Client: The target is an FeS cluster biogenesis domain-containing protein from Paenibacillaceae.

Its sequence is: MKITLDATAKKLIDHKLASQAGLLRLVYDTENCGCGMSGVPVLNIVSEPGPYDIPMDNEAYPFWIDKMQAVFFEEELSLKGEEPTGTFRLDGLSQFYKSNIPLVDRR

The starting design, a 68-residue minibinder, is: NDPLIEFLANMPDEDITEEILQLMIQQFHALRRRLNRMPEGERAELERQKEQIHDKMWSFQKRKYLGQ

Backbone model:
Amino acid sequence: MKITLDATAKKLIDHKLASQAGLLRLVYDTENCGCGMSGVPVLNIVSEPGPYDIPMDNEAYPFWIDKMQAVFFEEELSLKGEEPTGTFRLDGLSQFYKSNIPLVDRR
Amino acid sequence: NDPLIEFLANMPDEDITEEILQLMIQQFHALRRRLNRMPEGERAELERQKEQIHDKMWSFQKRKYLGQ
């Protein structure tokens, strides 16, 4: 699996990391979706990968995804920063996934 | 409506194989692409079908990785 990040996304992530060690994790949140949808993408900063996590190929960060949830995403993803809100937009090659995605520090 | 989607959505969880999972993945993403192109007021049936396929996929993943 591959995820590409734009310059804005890197800026927002660097700000949130605050020069502390951390891993990025793409999460498919099935518990906090109040809209009747199956789940929503969320971004976390974590101290270690989960037991079924696999690395996502990218140039900038240690980026992980739970292999159980990976079936809900395309093989190649694009993450773009939304600077006014400090949130993110996730797209694939053929799909829009979500905008206004938060980055939540769970270290 | 779509016979393949109906077949997949009604398959008992214990009958799902890795090959069936690949078909479910293909249909799930096809349904998502269609939903991306639809006006909000016209989505209800496709959204329901997508969620049925999603639940089958998630049930398989839980069984495979968690023994559930």

Where does the binder sit?

Consultant: Its second and third helices lie against a site made mostly of loops. Target M68, V71, F72 and F73 offer a nonpolar surface, while the target loops around S38 and Q95 offer hydrogen-bonding groups. All structures and binding effects here are computed rather than measured, and may be mistaken.

Client: What does the replacement E47R do?

Consultant: Predicted affinity is about the same. Binder E47, on helix 3, has no steady target contact, and arginine only grazes target G36 and M37. A hydrogen bond from binder H54 to target Y28 drops out without evident cost. The starting design remains the current lead.

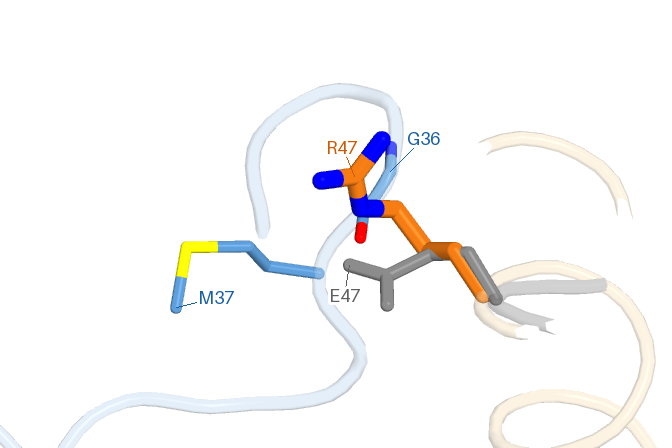
E47R beside target G36 and M37, with the old side chain gray, the new one orange and target residues blue. The close-ups each come from a single predicted structure, whose polar contacts are dashed; the discussion ignores those that don't recur across predictions.

Client: And H29N?

Consultant: It comes out level in the prediction. On helix 2, histidine rests against target F72 and F73 and hydrogen-bonds to target Q95 and the V71 backbone. Asparagine keeps only the Q95 bond. Binder R32 gains a bond to target Y97, while binder H54 loses its bond to target Y28. The contacts don't explain why these losses cost so little, and H29 stays.

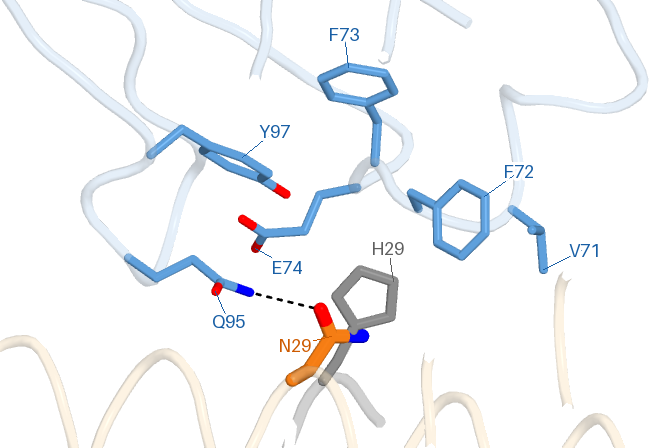
H29N with target V71, F72, F73 and Q95.

Client: How does Y65M fare?

Consultant: Predicted affinity decreases sharply. This tyrosine, late in helix 3, lies against target Y52, K67 and M68, and its backbone hydrogen-bonds to Y52. With methionine, the binder cannot be placed reliably, so there are no new contacts to interpret. A flexible chain probably cannot stand in for the broad ring.

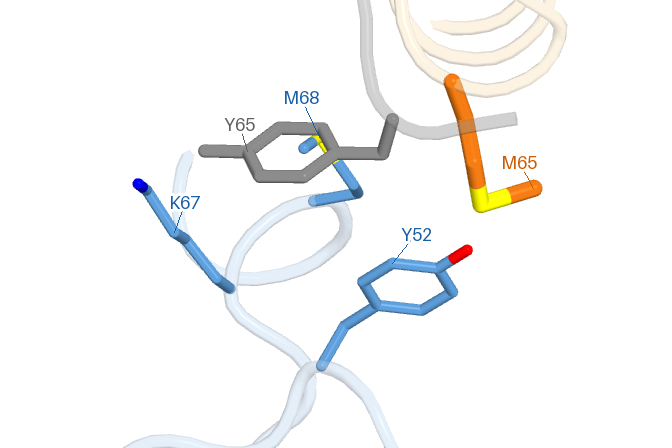
Y65M with target Y52, K67 and M68.

Client: What about Q61F?

Consultant: That design comes out far behind in the prediction. Binder Q61, on helix 3, hydrogen-bonds to the backbone of target M68 and fits against M68 and V71. Phenylalanine's side chain cannot make that bond, and the modelled complex becomes uncertain. Either the missing amide or the added bulk could be responsible.

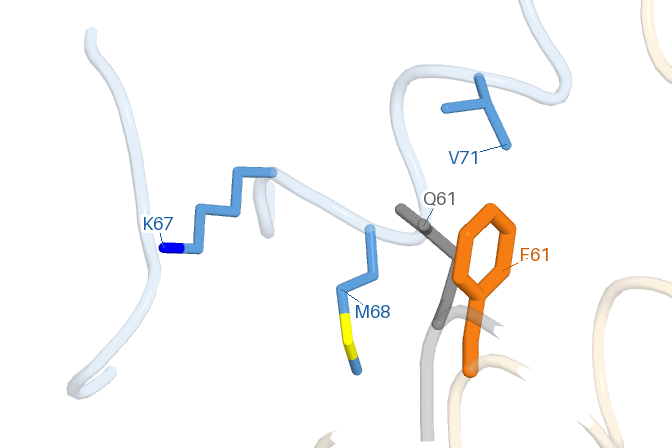
Q61F with target K67, M68 and V71.

Client: What happens with R33K?

Consultant: Predicted affinity hardly moves. The helix 2 arginine leans on target S94, whereas lysine just brushes S94 and Q95, and binder H29 loses its bond to target Q95. Lysine keeps the positive charge and seems an adequate substitute, but the current lead is unchanged.

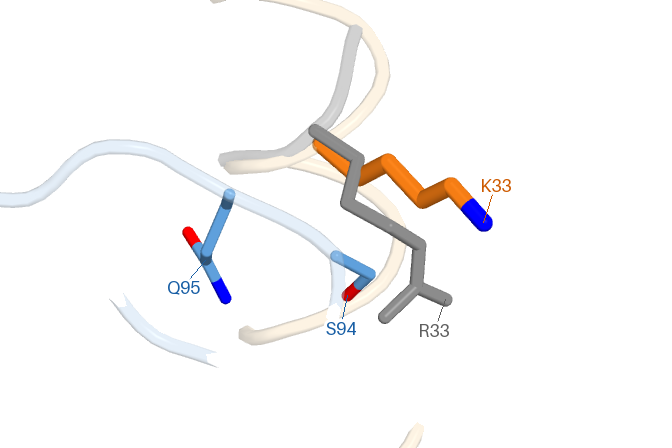
R33K with target S94 and Q95.

Client: And Q61Y?

Consultant: There is a large decrease in predicted affinity. Glutamine's contacts with target M68 and V71 give way to no dependable binding arrangement. Tyrosine can hydrogen-bond, but its hydroxyl sits at the end of a rigid ring, presumably poorly placed for the backbone that glutamine reaches.

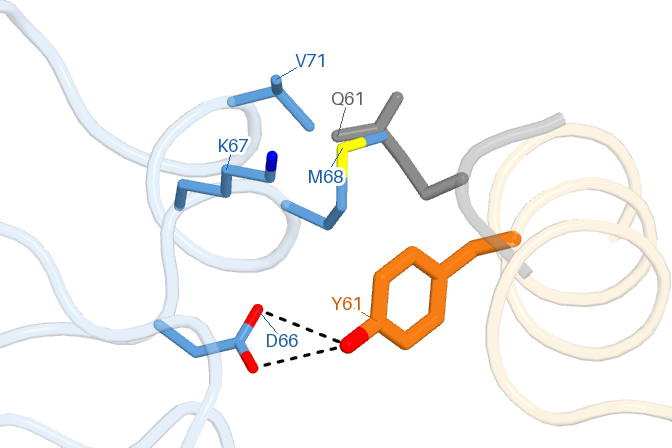
Q61Y with target D66, K67, M68 and V71.

Client: How does Q61R compare?

Consultant: It too falls far behind in the prediction. Arginine is flexible and rich in hydrogen-bond donors, yet it yields no trustworthy placement. All three replacements are larger than glutamine, which suggests that the space beside target M68 and V71 suits a modest, neutral amide. Binder Q61 stays.

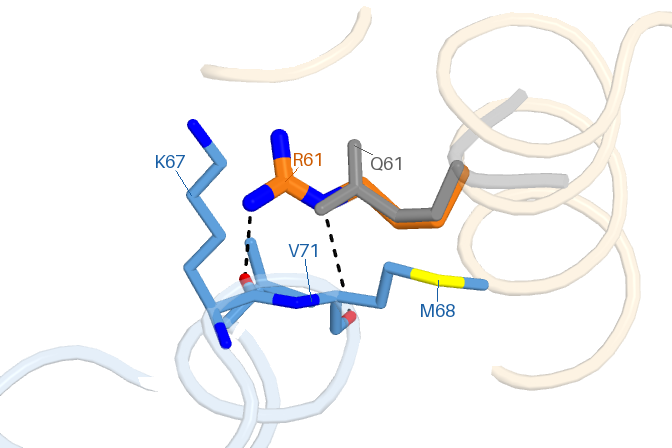
Q61R with target K67, M68 and V71.

Client: What does E51N do?

Consultant: Predicted affinity increases. The helix 3 glutamate touches target M37 and hydrogen-bonds to the backbones of M37 and S38. Asparagine bonds instead to target S38 and the G36 backbone, and binder R32 gains a bond to the backbone of target F96. A shorter, neutral group that both donates and accepts hydrogen bonds may suit this loop better. E51N is carried forward in the current lead.

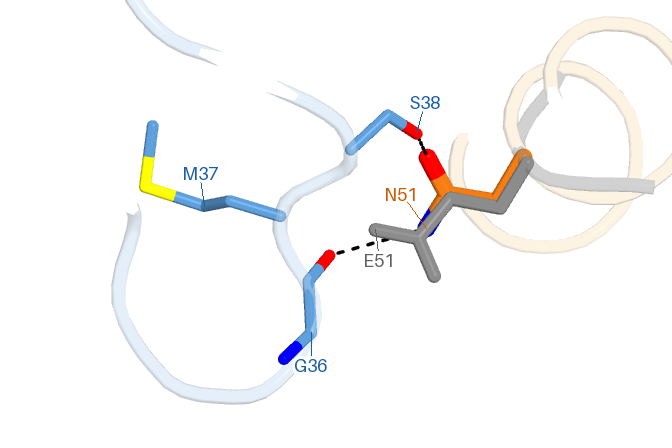
E51N with target G36, M37 and S38.

Client: And E47L on that background?

Consultant: It comes out behind in the prediction and is dropped. Neither glutamate nor leucine holds a steady target contact, so the contacts give no explanation. A nonpolar side chain may be unwelcome at a position that probably faces water.

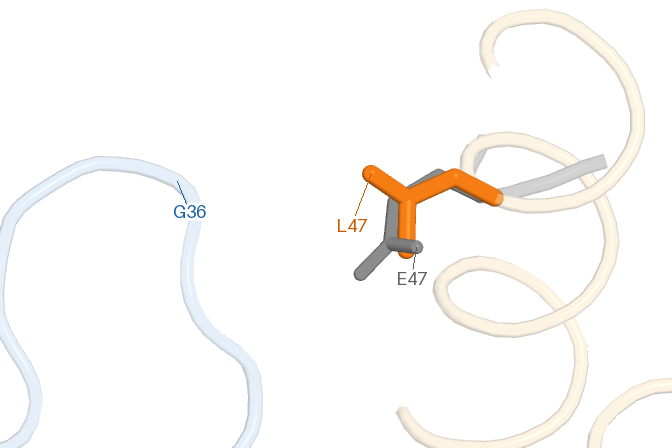
E47L with target G36.

Client: What about N36Q?

Consultant: Predicted affinity increases greatly. Binder N36, on helix 2, hydrogen-bonds to the backbone of target F96. Glutamine keeps that bond and also settles against F96. Its extra methylene likely supplies the reach for close packing while preserving the amide. The current lead now carries N36Q/E51N.

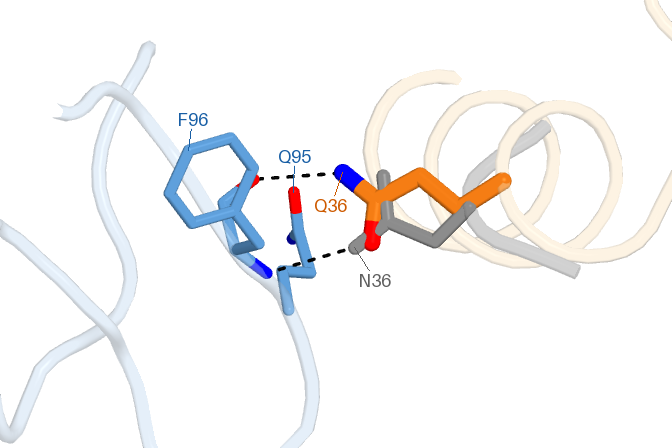
N36Q with target Q95 and F96.

Client: How does K62R fare?

Consultant: The prediction shows no real change. Lysine and arginine alike only skim target M68 from helix 3, so exchanging one long, positive side chain for another alters little. Binder K62 stays.

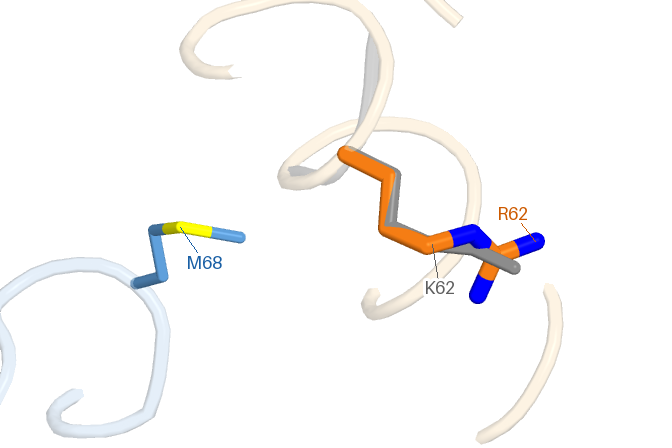
K62R with target M68.

Client: And E47Q?

Consultant: It ties with the current lead in the prediction and is not kept. Glutamate now grazes target G36, while glutamine makes no lasting contact. With arginine and glutamine tolerated and leucine behind, polarity seems to matter more here than charge.

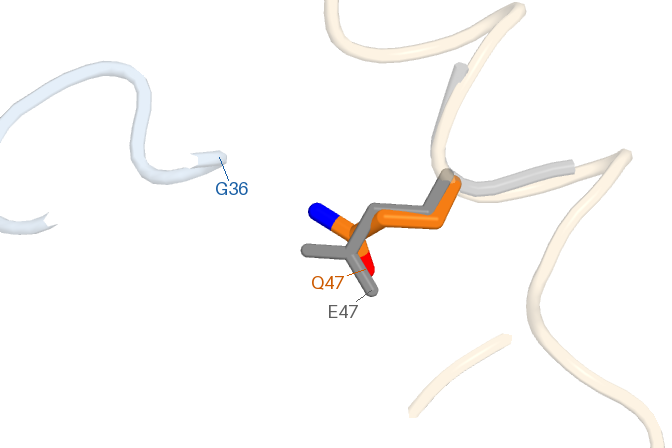
E47Q with target G36.

Client: What does Q52E do?

Consultant: Predicted affinity holds steady. Binder position 52, on helix 3, makes no consistent target contact with either residue, so the added negative charge probably has nothing across the interface to act on. Glutamine stays.

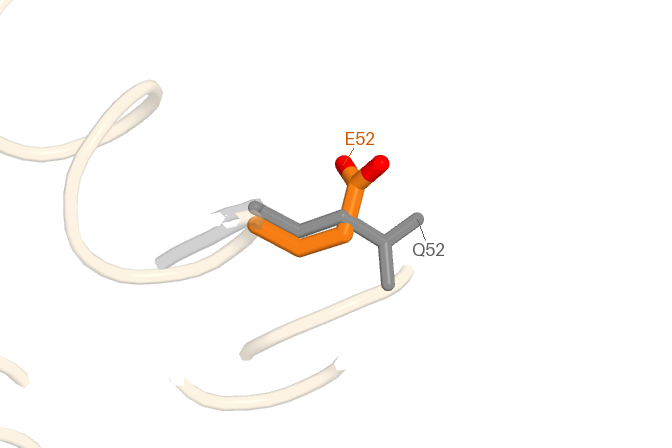
Q52E on the binder, with no target residue near enough to draw.

Client: How about Q36D?

Consultant: Predicted affinity decreases. Aspartate retains the hydrogen bond to the backbone of target F96 but loses glutamine's packing against that residue. Both shorter side chains, asparagine and aspartate, thus trail glutamine, which points to reach, though the charge may also contribute. Binder Q36 stays.

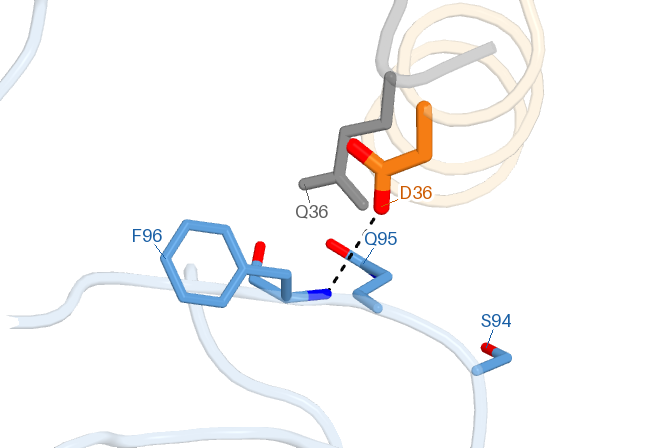
Q36D with target S94, Q95 and F96.

Client: And W58L?

Consultant: The two designs come out about even in the prediction. The helix 3 tryptophan covers target M68, Q69 and F72, whereas leucine meets target T30 and F72. Nonpolar contact with F72 may be enough, or the T30 contact may offset the losses. The current lead keeps W58.

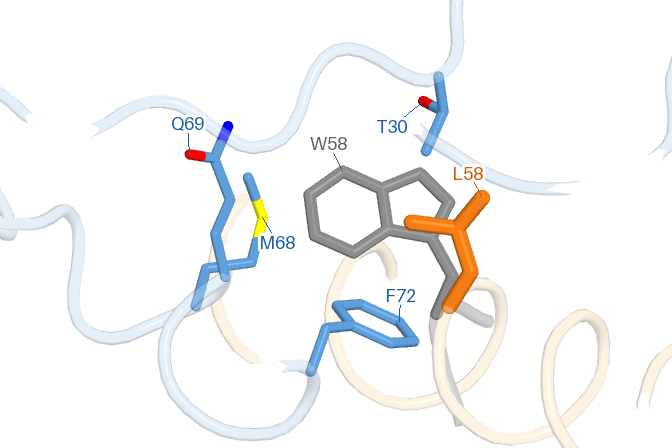
W58L with target T30, M68, Q69 and F72.

Client: What happens with R32L?

Consultant: This design falls behind in the prediction. From helix 2, arginine hydrogen-bonds to target Q95 and the F96 backbone and lies along Q95 and Y97. Leucine keeps only the packing on Q95. That loop appears to favor a long side chain with a hydrogen-bonding tip, and R32 stays.

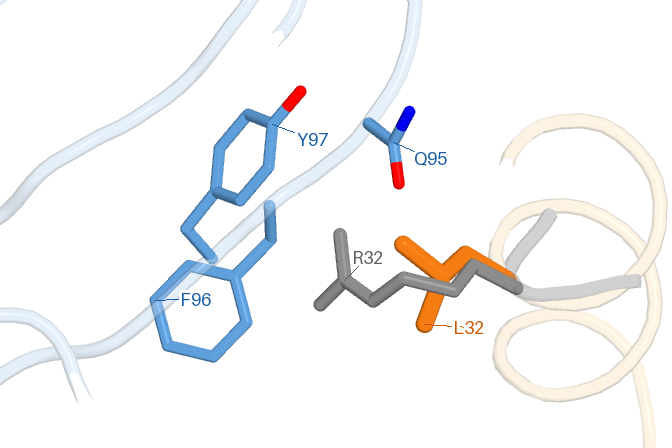
R32L with target Q95, F96 and Y97.

Client: And L35M?

Consultant: Predicted affinity is essentially unchanged. Neither residue at this helix 2 position engages the target steadily, and both are nonpolar and similar in size. Leucine is retained.

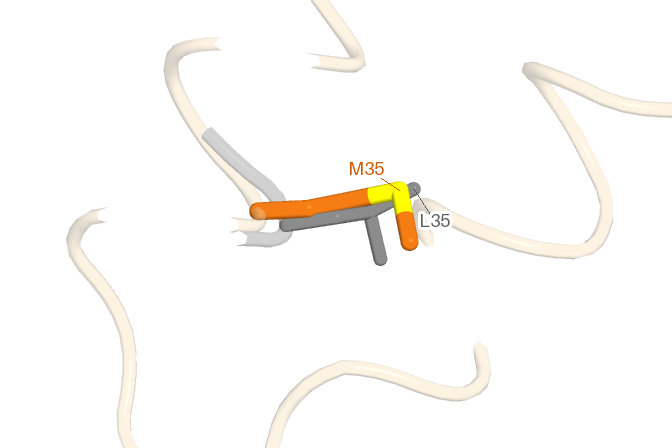
L35M on the binder, with no target residue near enough to draw.

Client: Which design is best overall?

Consultant: N36Q/E51N, which comes out far ahead of the start in the prediction and has a confidently modelled interface. In that complex, binder Q36 both bonds to and packs against target F96. Binder N51 bonds to target S38, though its bond to target G36 is no longer seen.

Its sequence is: NDPLIEFLANMPDEDITEEILQLMIQQFHALRRRLQRMPEGERAELERQKNQIHDKMWSFQKRKYLGQ

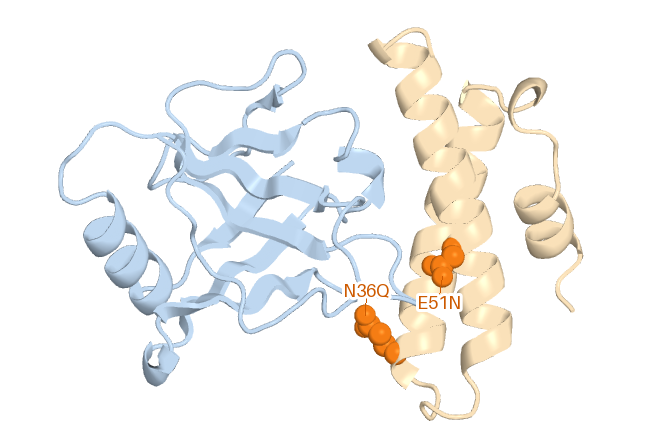
The whole final complex, with the target pale blue, the binder pale orange and the N36Q/E51N side chains as orange spheres.

Client: So what does this target want from a binder?

Consultant: The predictions favor a nonpolar center with well-fitted polar side chains around it. Binder I25, F28, H29, M57 and W58 cover target V71 and F72, with binder H54 also reaching target Y28. Of these, only positions 29 and 58 are varied, and each tolerates a smaller residue. Beside target M68, the predictions strongly favor glutamine at binder position 61 and the tyrosine ring at 65.

At the target loop around F96, they favor arginine's long, hydrogen-bonding chain at binder position 32 and glutamine's reach at 36. Near target S38, they favor a short, neutral amide at binder position 51.

On the binder, they argue against larger residues at 61, methionine at 65, shorter residues at 36, and leucine at 32 or 47. Conservative replacements at 33, 35, 52 and 62 leave predicted affinity much as it is.